# Side-chain replacements in a nanobody against a Termititenax OB-fold protein

The target was a bacterial OB-fold domain-containing protein from Termititenax.

Target sequence: MKYTGLLILFFLTLTGCQPDRAKVVRLPELTLPAPQKISDLDKNYQRYHKNSTLIQVQGKIVYQSKALGDWAYIEDDTGMALISLVGVSPNLALPSNKVGSIITVEGRISPDDTVINEYLIVPTTYKLG

Starting nanobody, numbered sequentially rather than by an antibody scheme: QVQLQESGGGLVQAGGSLRLSCAASGRTDDLIMMGWFRQAPGKEREFVTAIMLSSGSTNYADSVKGRFTISRDNAKNTAYLQMNSLKPEDTAVYYCAGAVAGSYGGLIPYRYWGQGTQVTVSS

Modelled complex:
């Protein structure tokens, strides 16, 4: 069986725009229309991992790692879940001192039996506020 | 180094209540979460509940939601497990556990464990 793939060619044009060199590279846009509840992830995480399903959650940051900005716990009205940024590029690093802020996270499920949910969320992007 | 000491286990009739305590001592400023696990004879240890010490945010296993409540008293470095509407299926050794953050921000699984306290629920 042969796969027919869609090849998307991106042409980068360098015409006409000079961004402010002091600005940080912007995060990718959210692509999913609405967040799921953490309880839905708790129920479905094995399926989401198996299928590499992109998920979105929204919650309040309730604990934030001090070192390297590499993980946080977020809480919605159904529970809390771990967001892991280990090995993520600096563009996805979570700014410091954001406990109490609302965050919307898109990413994928990574099973981990040492974490209370038995999974963690590996972001592809996020939006604060 | 953190030491965890459980208390409050015992024998109780079905439908009854019991309150477990877990006192932490040592370098307790390293703890970010405390929780409870349980292990019945011949079964794997299972998660019961956890609390984020800084915020009070909680998680519960489905089997105990609505019946068990975790709380903490940060001044006493103590977590509490209020167990209501107890069933024979809740019979187990209950372990207190503590989780810490790593020096480089990695997640450290529950690093510290108490010795366990027996809870027995008779029918």
């Amino acid at each position: 069986m042969k796969y027919t793939g869609l090849l998307i060619l991106f042409f980068l044009t360098l015409t006409g725009c000079q961004p402010d060199r002091a600005k940080v590279v912007r995060l990718p846009e959210l692509t999913l229309p609405a967040p799921q509840k953490i309880s839905d992830l708790d129920k479905n995480y094995q399926r989401y991992h198996k299928n590499s399903t992109l998920i979105q959650v929204q919650g309040k940051i309730v604990y934030q790692s001090k070192a390297l900005g590499d993980w946080a716990y977020i809480e919605d009205d159904t529970g809390m879940a771990l967001i892991s940024l280990v090995g993520v590029s600096p563009n996805l690093a979570l700014p410091s001192n954001k406990v109490g802020s609302i965050i919307t996270v898109e990413g994928r499920i990574s099973p981990d039996d040492t974490v209370i949910n038995e999974y963690l969320i590996v972001p592809t992007t996020y939006k604060l506020g | 180094q953190v030491q965890l000491q459980e208390s409050g286990g015992g024998l109780v009739q079905a439908g009854g209540s019991l309150r477990l305590s877990c006192a932490a001592s040592g370098r307790t400023d390293d703890l970010i979460m405390m929780g409870w696990f349980r292990q019945a004879p011949g079964k794997e240890r299972e998660f019961v509940t956890a609390i984020m010490l800084s915020s009070g945010s909680t998680n519960y296993a489905d089997s105990v939601k609505g019946r068990f409540t975790i709380s903490r008293d940060n001044a006493k470095n103590t977590a509490y497990l209020q167990m209501n509407s107890l069933k024979p299926e809740d019979t187990a050794v209950y372990y207190c556990a503590g989780a810490v953050a790593g020096s480089y921000g990695g997640l450290i699984p529950y690093r510290y464990w108490g010795q366990g306290t027996q809870v027995t629920v008779s029918s």

Every structure and outcome described here reflects a computed view of the interface, not a laboratory measurement.

## Met52→Ile

With Met52→Ile in CDR2, the binder was predicted to bind the target more loosely. Methionine had rested against the target's Tyr63, Tyr73 and Met80, whereas the mutant could not be placed reliably. A long, flexible side chain may have suited this hydrophobic patch better than a branched one.

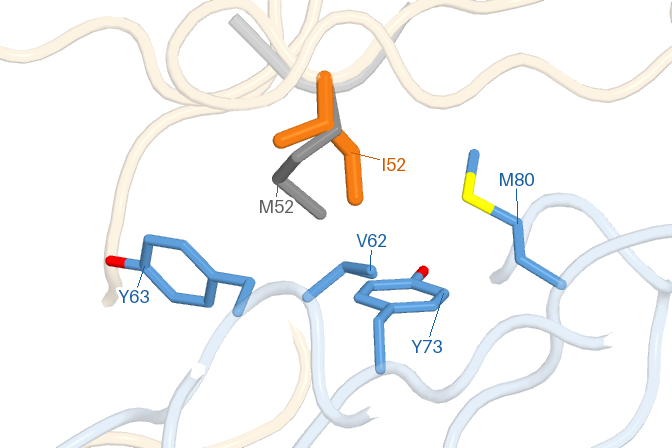
Met52→Ile is shown with the old side chain gray, the new one orange, and target residues Val62, Tyr63, Tyr73 and Met80 blue. The close-ups each come from a single predicted structure, whose polar contacts are dashed; the text counts only contacts that most of the models share.

## Ile32→Val

Following Ile32→Val in CDR1, the binder was expected to bind more weakly. Isoleucine had lain against the target's Tyr63, and no dependable binding position emerged with valine. Being one carbon smaller, valine perhaps covered the aromatic surface less well.

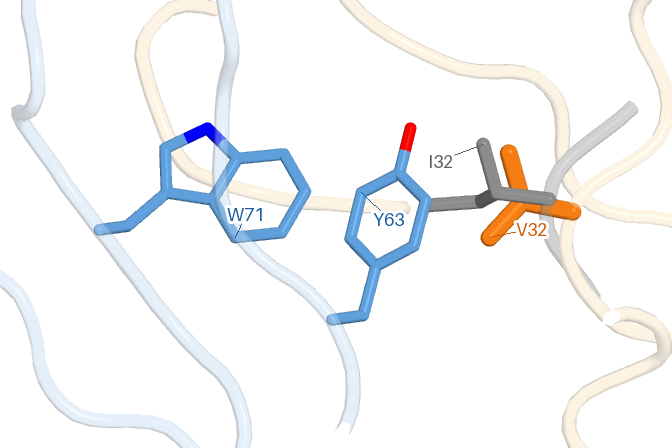
Ile32→Val is shown beside target residues Tyr63 and Trp71.

## Tyr110→Val

Predicted binding after Tyr110→Val in CDR3 was greatly improved, and this mutant became the running best. Tyrosine had packed against the target's Ile116, while valine only grazed target Thr114.

The nanobody also shifted. Its Phe37, Ser57 and Asn59 gained contacts with the target's Glu118, Met80 and Gly79, respectively, and Asn59 left Ile116. Since valine itself touched so little, the benefit probably came from removing a bulky ring that had prevented a better overall fit.

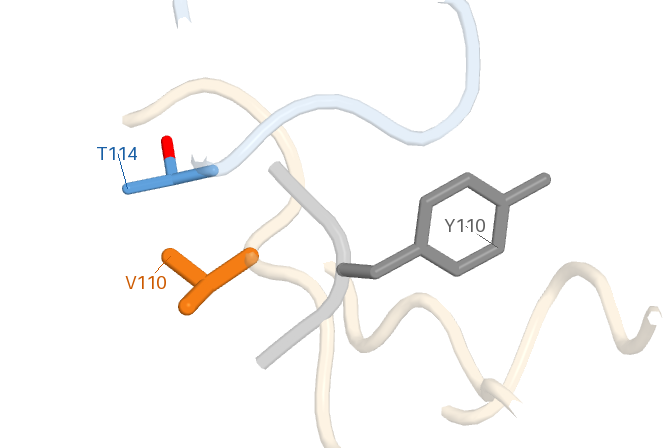
Tyr110→Val is shown near target Thr114, with the old binder superimposed on the new pose.

## Ser55→Asp

With Ser55→Asp in CDR2, the binder was predicted to bind far more loosely than the running best. Serine had only brushed the target's Val62, and the mutant had no reliable placement. Repulsion between the new carboxylate and the target's nearby Glu75 was a plausible cause.

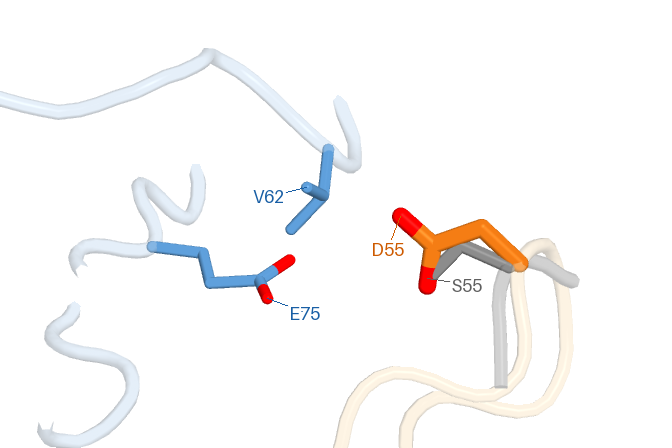
Ser55→Asp is shown near target Val62 and Glu75, with the mutant overlaid on the earlier pose.

## Met33→Lys/Val110→Arg

Following Met33→Lys/Val110→Arg, modelled binding was much weaker. In CDR1, Met33 had contacted the target's Tyr73 and Ile116. Lysine kept both, added target Met80 and hydrogen-bonded to target Asn117. Arg110, like valine, scarcely reached target Thr114. Meanwhile, the binder's Ser57 lost its contact with Met80, and its Asn59 lost a hydrogen bond to the Met80 backbone.

Placing a charge among hydrophobic residues may have cost more than the new bond returned, although the two replacements were not tested separately.

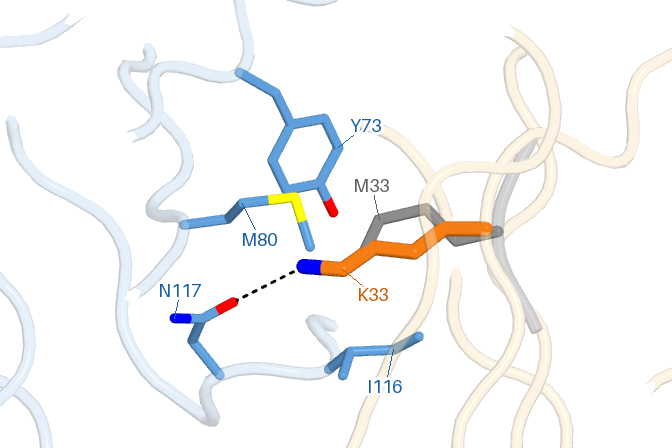
Met33→Lys is shown among target residues Tyr73, Met80, Ile116 and Asn117.

## Arg111→Asn

Computed binding after Arg111→Asn in CDR3 was reduced. Arginine had formed a salt bridge with the target's Glu118 and hydrogen bonds to the target backbone at Asp113 and Val115. Asparagine still bonded to the backbone of target Thr114 and touched Ile116, but lost those other interactions. Its short, neutral amide was apparently a poor substitute for a long, positive side chain.

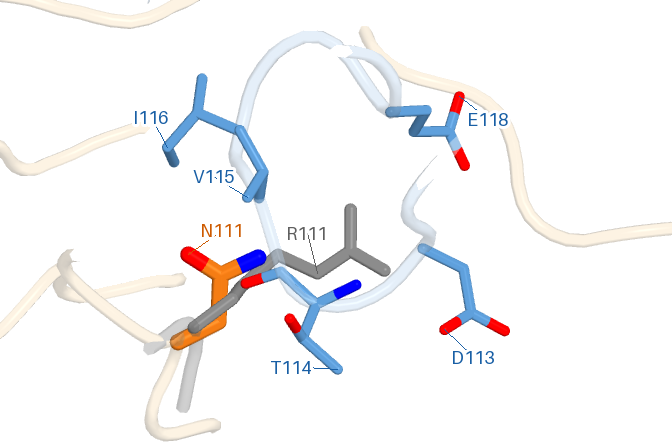
Arg111→Asn is shown with target residues Asp113 through Ile116 and Glu118.

## Gly105→Ser/Ile108→Gly

With Gly105→Ser/Ile108→Gly in CDR3, the mutant was predicted to bind about as well as the running best, and it was not carried forward. Ser105 turned a faint contact with the target's Asp70 into a hydrogen bond. Gly108 gave up isoleucine's packing against target Trp71 and Leu82, only skimming the former. A gain and a loss may have cancelled, or both may have mattered little.

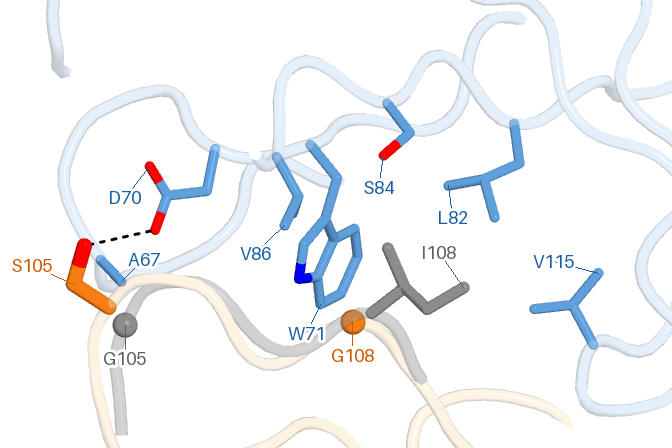
Gly105→Ser/Ile108→Gly is shown with target residues including Ala67, Asp70, Trp71 and Leu82.

## Ala101→Phe

Following Ala101→Phe in CDR3, the binder was expected to bind more weakly. Both side chains lay against the target's Trp71. The binder's Leu107 gained a contact with target Val86, but the backbone of its Gly106 lost a hydrogen bond to target Asp70. The larger ring may have nudged the loop out of place.

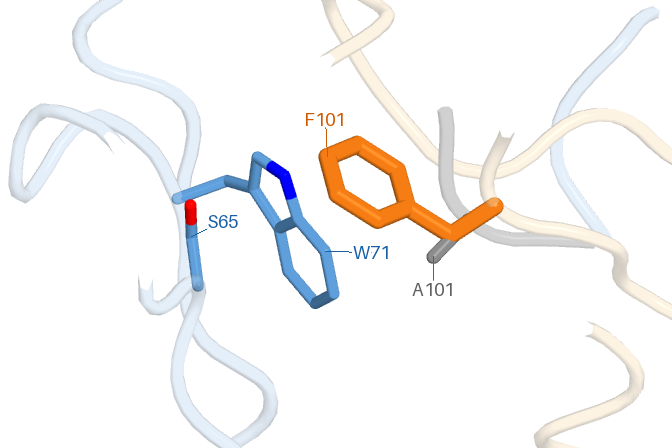
Ala101→Phe is shown beside target residues Ser65 and Trp71.

## Ile32→Val/Gly105→Pro

Predicted binding after Ile32→Val/Gly105→Pro was sharply reduced. In the running best, Ile32 reached both Tyr63 and Trp71 of the target, but valine reached only Tyr63. Proline settled against target Ala67 and Leu68, in a region that glycine had hardly touched.

Valine had already been unfavorable in the starting design, and proline may have added strain by restricting the CDR3 backbone. Their shares of the loss were unresolved.

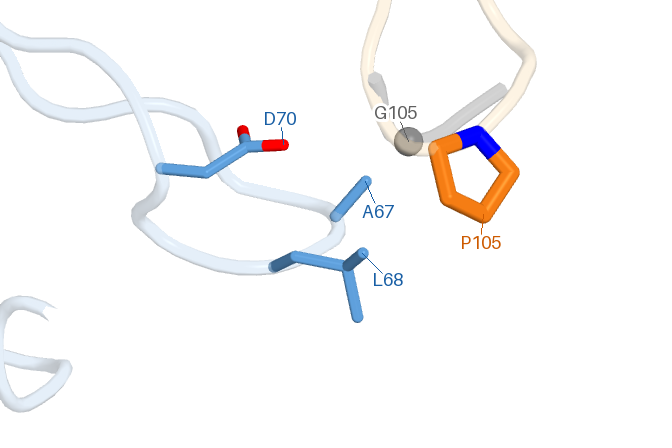
Gly105→Pro is shown near target residues Ala67, Leu68 and Asp70.

## Ser57→Leu

With Ser57→Leu in CDR2, the binder was predicted to hold the target more loosely. Leucine packed against the target's Glu75, Gly79 and Met80 but could not reproduce serine's hydrogen bond to Glu75. The binder's Asn59 also lost its bond to the Met80 backbone. This acidic part of the target seemed to prefer a hydrogen-bond donor to extra hydrocarbon.

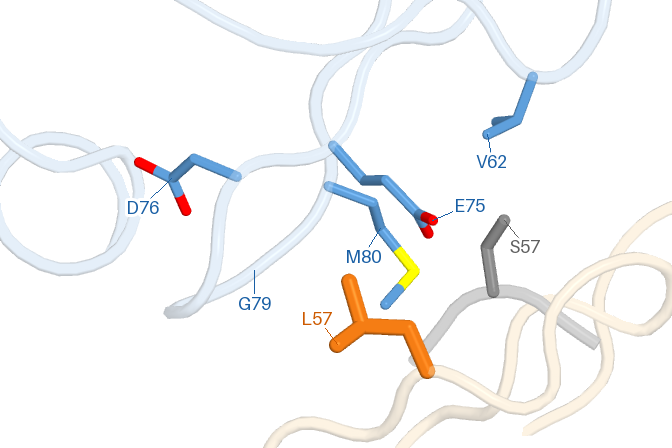
Ser57→Leu is shown with target residues including Glu75, Gly79 and Met80.

## Ile51→Leu

Following Ile51→Leu in CDR2, modelled binding was weaker. Isoleucine had made only a glancing contact with the target's Met80, and leucine made no persistent contact with the target. The bond from the binder's Asn59 to the Met80 backbone again disappeared, suggesting an indirect effect through the shape of CDR2.

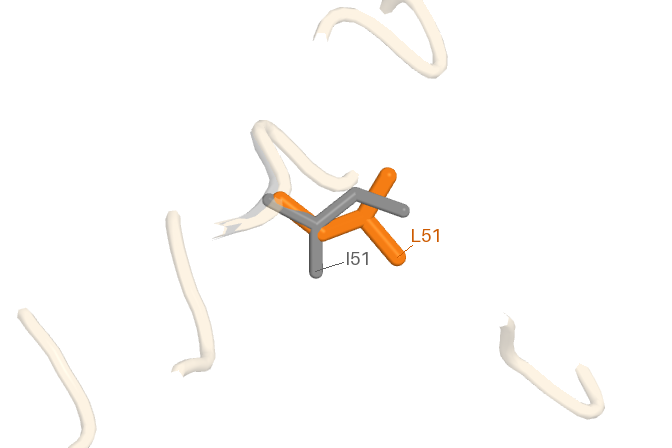
Ile51→Leu is shown with no target residue near enough to be drawn.

## Ser57→Arg/Tyr104→Arg

Computed binding after Ser57→Arg/Tyr104→Arg was improved, and both replacements joined Val110 in the running best. Where Ser57 had bonded to the target's Glu75, arginine lay along target Glu75, Asp77 and Gly79 and hydrogen-bonded to the backbone of Asp76 and Asp77. The binder's Ser55 now bonded to Glu75, although its Asn59 lost the bond to target Met80.

In CDR3, Tyr104 had lacked a stable contact, and arginine only brushed target Ala67. The contacts thus pointed toward position 57, but neither replacement was isolated, and both positive charges could have complemented the acidic surface.

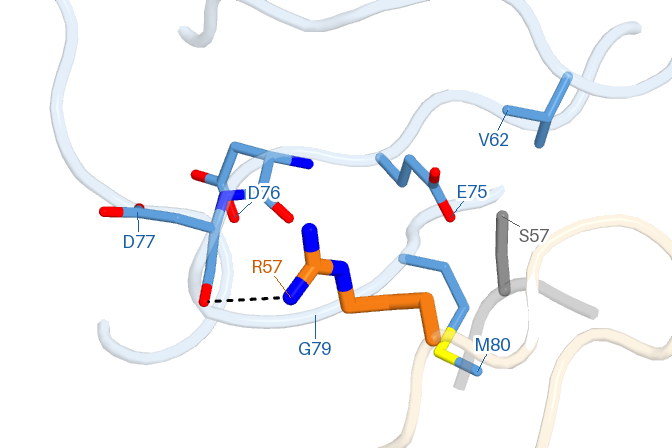
Ser57→Arg is shown with target residues including Glu75, Asp76, Asp77 and Gly79.

## Ala101→Ser

With Ala101→Ser, the binder was predicted to bind far more loosely than the new running best. Serine still touched the target's Trp71, while the binder's Ile108 and Arg111 lost packing against target Val115 and Asp113, respectively. A hydroxyl may have been poorly accommodated against the aromatic ring, but these modest changes did not fully explain so large a loss.

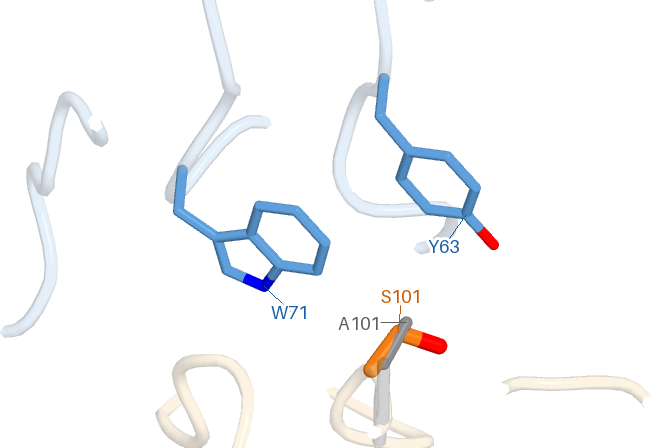
Ala101→Ser is shown beside target residues Tyr63 and Trp71.

## Arg111→Asp

Following Arg111→Asp, the binder was expected to bind much more weakly. Arginine had engaged the whole target segment from Asp113 to Ile116, as well as Glu118. The mutant yielded no trustworthy arrangement. Charge reversal probably both dismantled this network and introduced repulsion from the target's acidic residues.

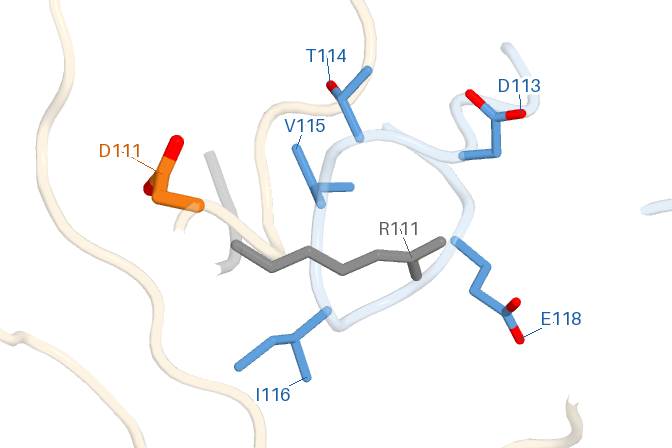
Arg111→Asp is shown near target Asp113 through Ile116 and Glu118, with the mutant overlaid on the earlier pose.

## Met33→Ile/Arg111→Tyr

Predicted binding after Met33→Ile/Arg111→Tyr was greatly reduced. The mutant's position was too uncertain to assign contacts. Branched isoleucine may have fitted poorly where methionine had met the target's Tyr73, Met80 and Ile116, and tyrosine lacked the charge for arginine's salt bridge to target Glu118. Either replacement, or both, could have been responsible.

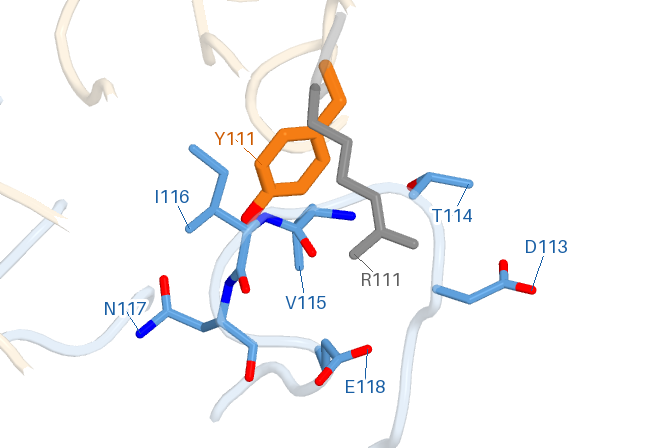
Arg111→Tyr is shown near target Asp113 through Glu118, with the mutant overlaid on the earlier pose.

## Ser55→Thr/Gly105→Phe

With Ser55→Thr/Gly105→Phe, modelled binding was looser. Threonine preserved the hydrogen bond to the target's Glu75 and added packing there and at Val62. Phenylalanine pressed against target Ala67, Leu68 and Asp70, which glycine had only skimmed. The binder's Ile108, however, lost contact with target Val115. The added packing brought no net benefit, and the contacts offered no clear reason.

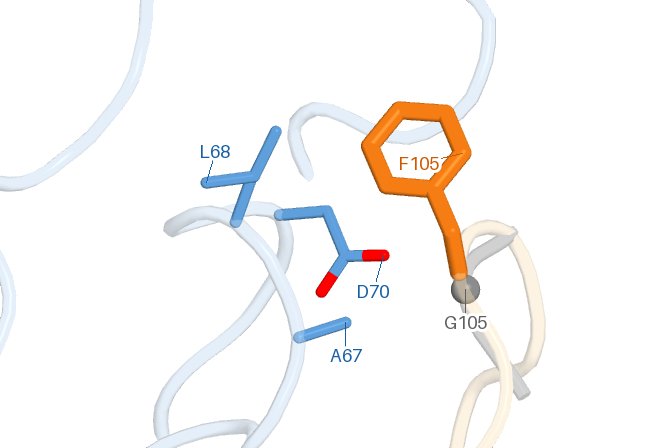
Gly105→Phe is shown near target residues Ala67, Leu68 and Asp70.

## Ala50→Ser/Ile51→Pro

Following Ala50→Ser/Ile51→Pro, the binder was predicted to bind much more weakly. Both original residues had lightly touched the target's Met80. Ser50 made no lasting contact, while Pro51 met target Ile116. The binder's Met52 lost its packing against target Val62 and Tyr73, and its Leu53 moved onto target Glu75 and Met80. Proline, which lacks a backbone amide hydrogen, may have reshaped CDR2, though serine could also have contributed.

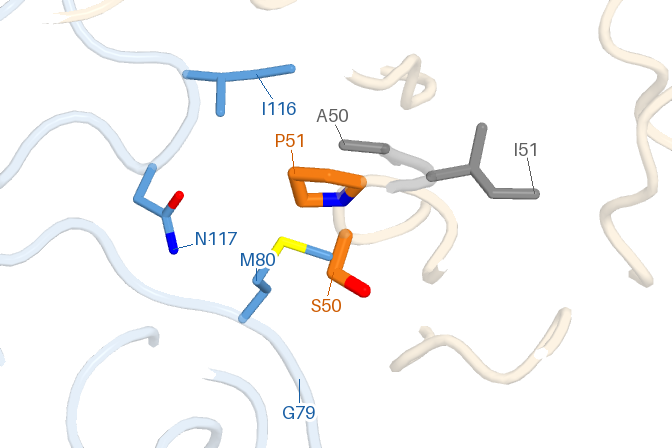
Ala50→Ser/Ile51→Pro is shown with target residues Gly79, Met80, Ile116 and Asn117.

## Met33→Phe

Computed binding after Met33→Phe was sharply reduced. Like methionine, phenylalanine contacted the target's Tyr73, Met80 and Ile116, but the nanobody shifted. Its Phe37 left target Glu118, its Met52 left Tyr73, and its Ser55 lost the bond to target Glu75. Its Arg57 also approached the like charge of target Lys60. The rigid ring apparently fitted only at the expense of the surrounding interface.

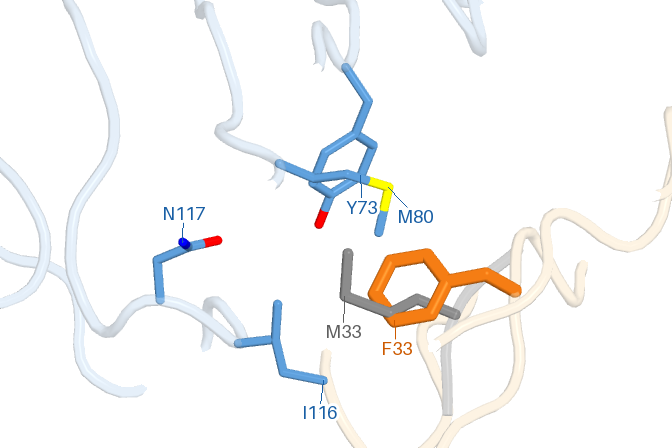
Met33→Phe is shown among target residues Tyr73, Met80, Ile116 and Asn117.

## Tyr110→Val with Ser57→Arg/Tyr104→Arg

The best design overall carried Ser57→Arg/Tyr104→Arg/Tyr110→Val. It was predicted to bind far more strongly than the starting nanobody, and its interface was modelled with confidence.

Final sequence: QVQLQESGGGLVQAGGSLRLSCAASGRTDDLIMMGWFRQAPGKEREFVTAIMLSSGRTNYADSVKGRFTISRDNAKNTAYLQMNSLKPEDTAVYYCAGAVAGSRGGLIPVRYWGQGTQVTVSS

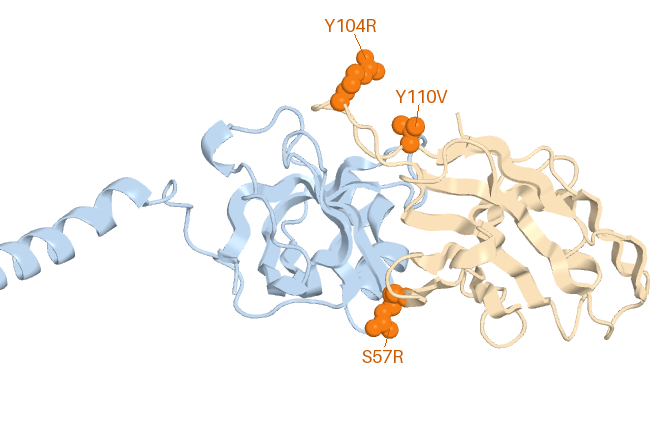
The final complex is shown with the target pale blue, the binder pale orange, and side chains that differ from the start as orange spheres.

The predictions favored a binder that met the target's hydrophobic surface with closely fitted nonpolar side chains. Flexible methionines at binder positions 33 and 52 covered target Tyr73 and Met80, while the binder's Ile32, small Ala101, Ile108 and Pro109 gathered around target Trp71. At binder position 110, compact valine was strongly preferred to tyrosine.

At the target's acidic patches, the predictions favored positive charge and hydrogen-bond donors. The binder's Arg111 held the target's Asp113 to Glu118 loop, and every mutant that replaced it fared worse. The binder's Ser55 and Arg57 engaged target Glu75 to Asp77, although Arg57 was tested only together with Arg104.

The predictions argued against aspartate at binder positions 55 and 111, leucine at 51 and 57, shorter branched residues at 32 and 52, phenylalanine at 33 and 101, and serine at 101. Proline at 51 or 105 was also suspect, though each appeared only in a double mutant.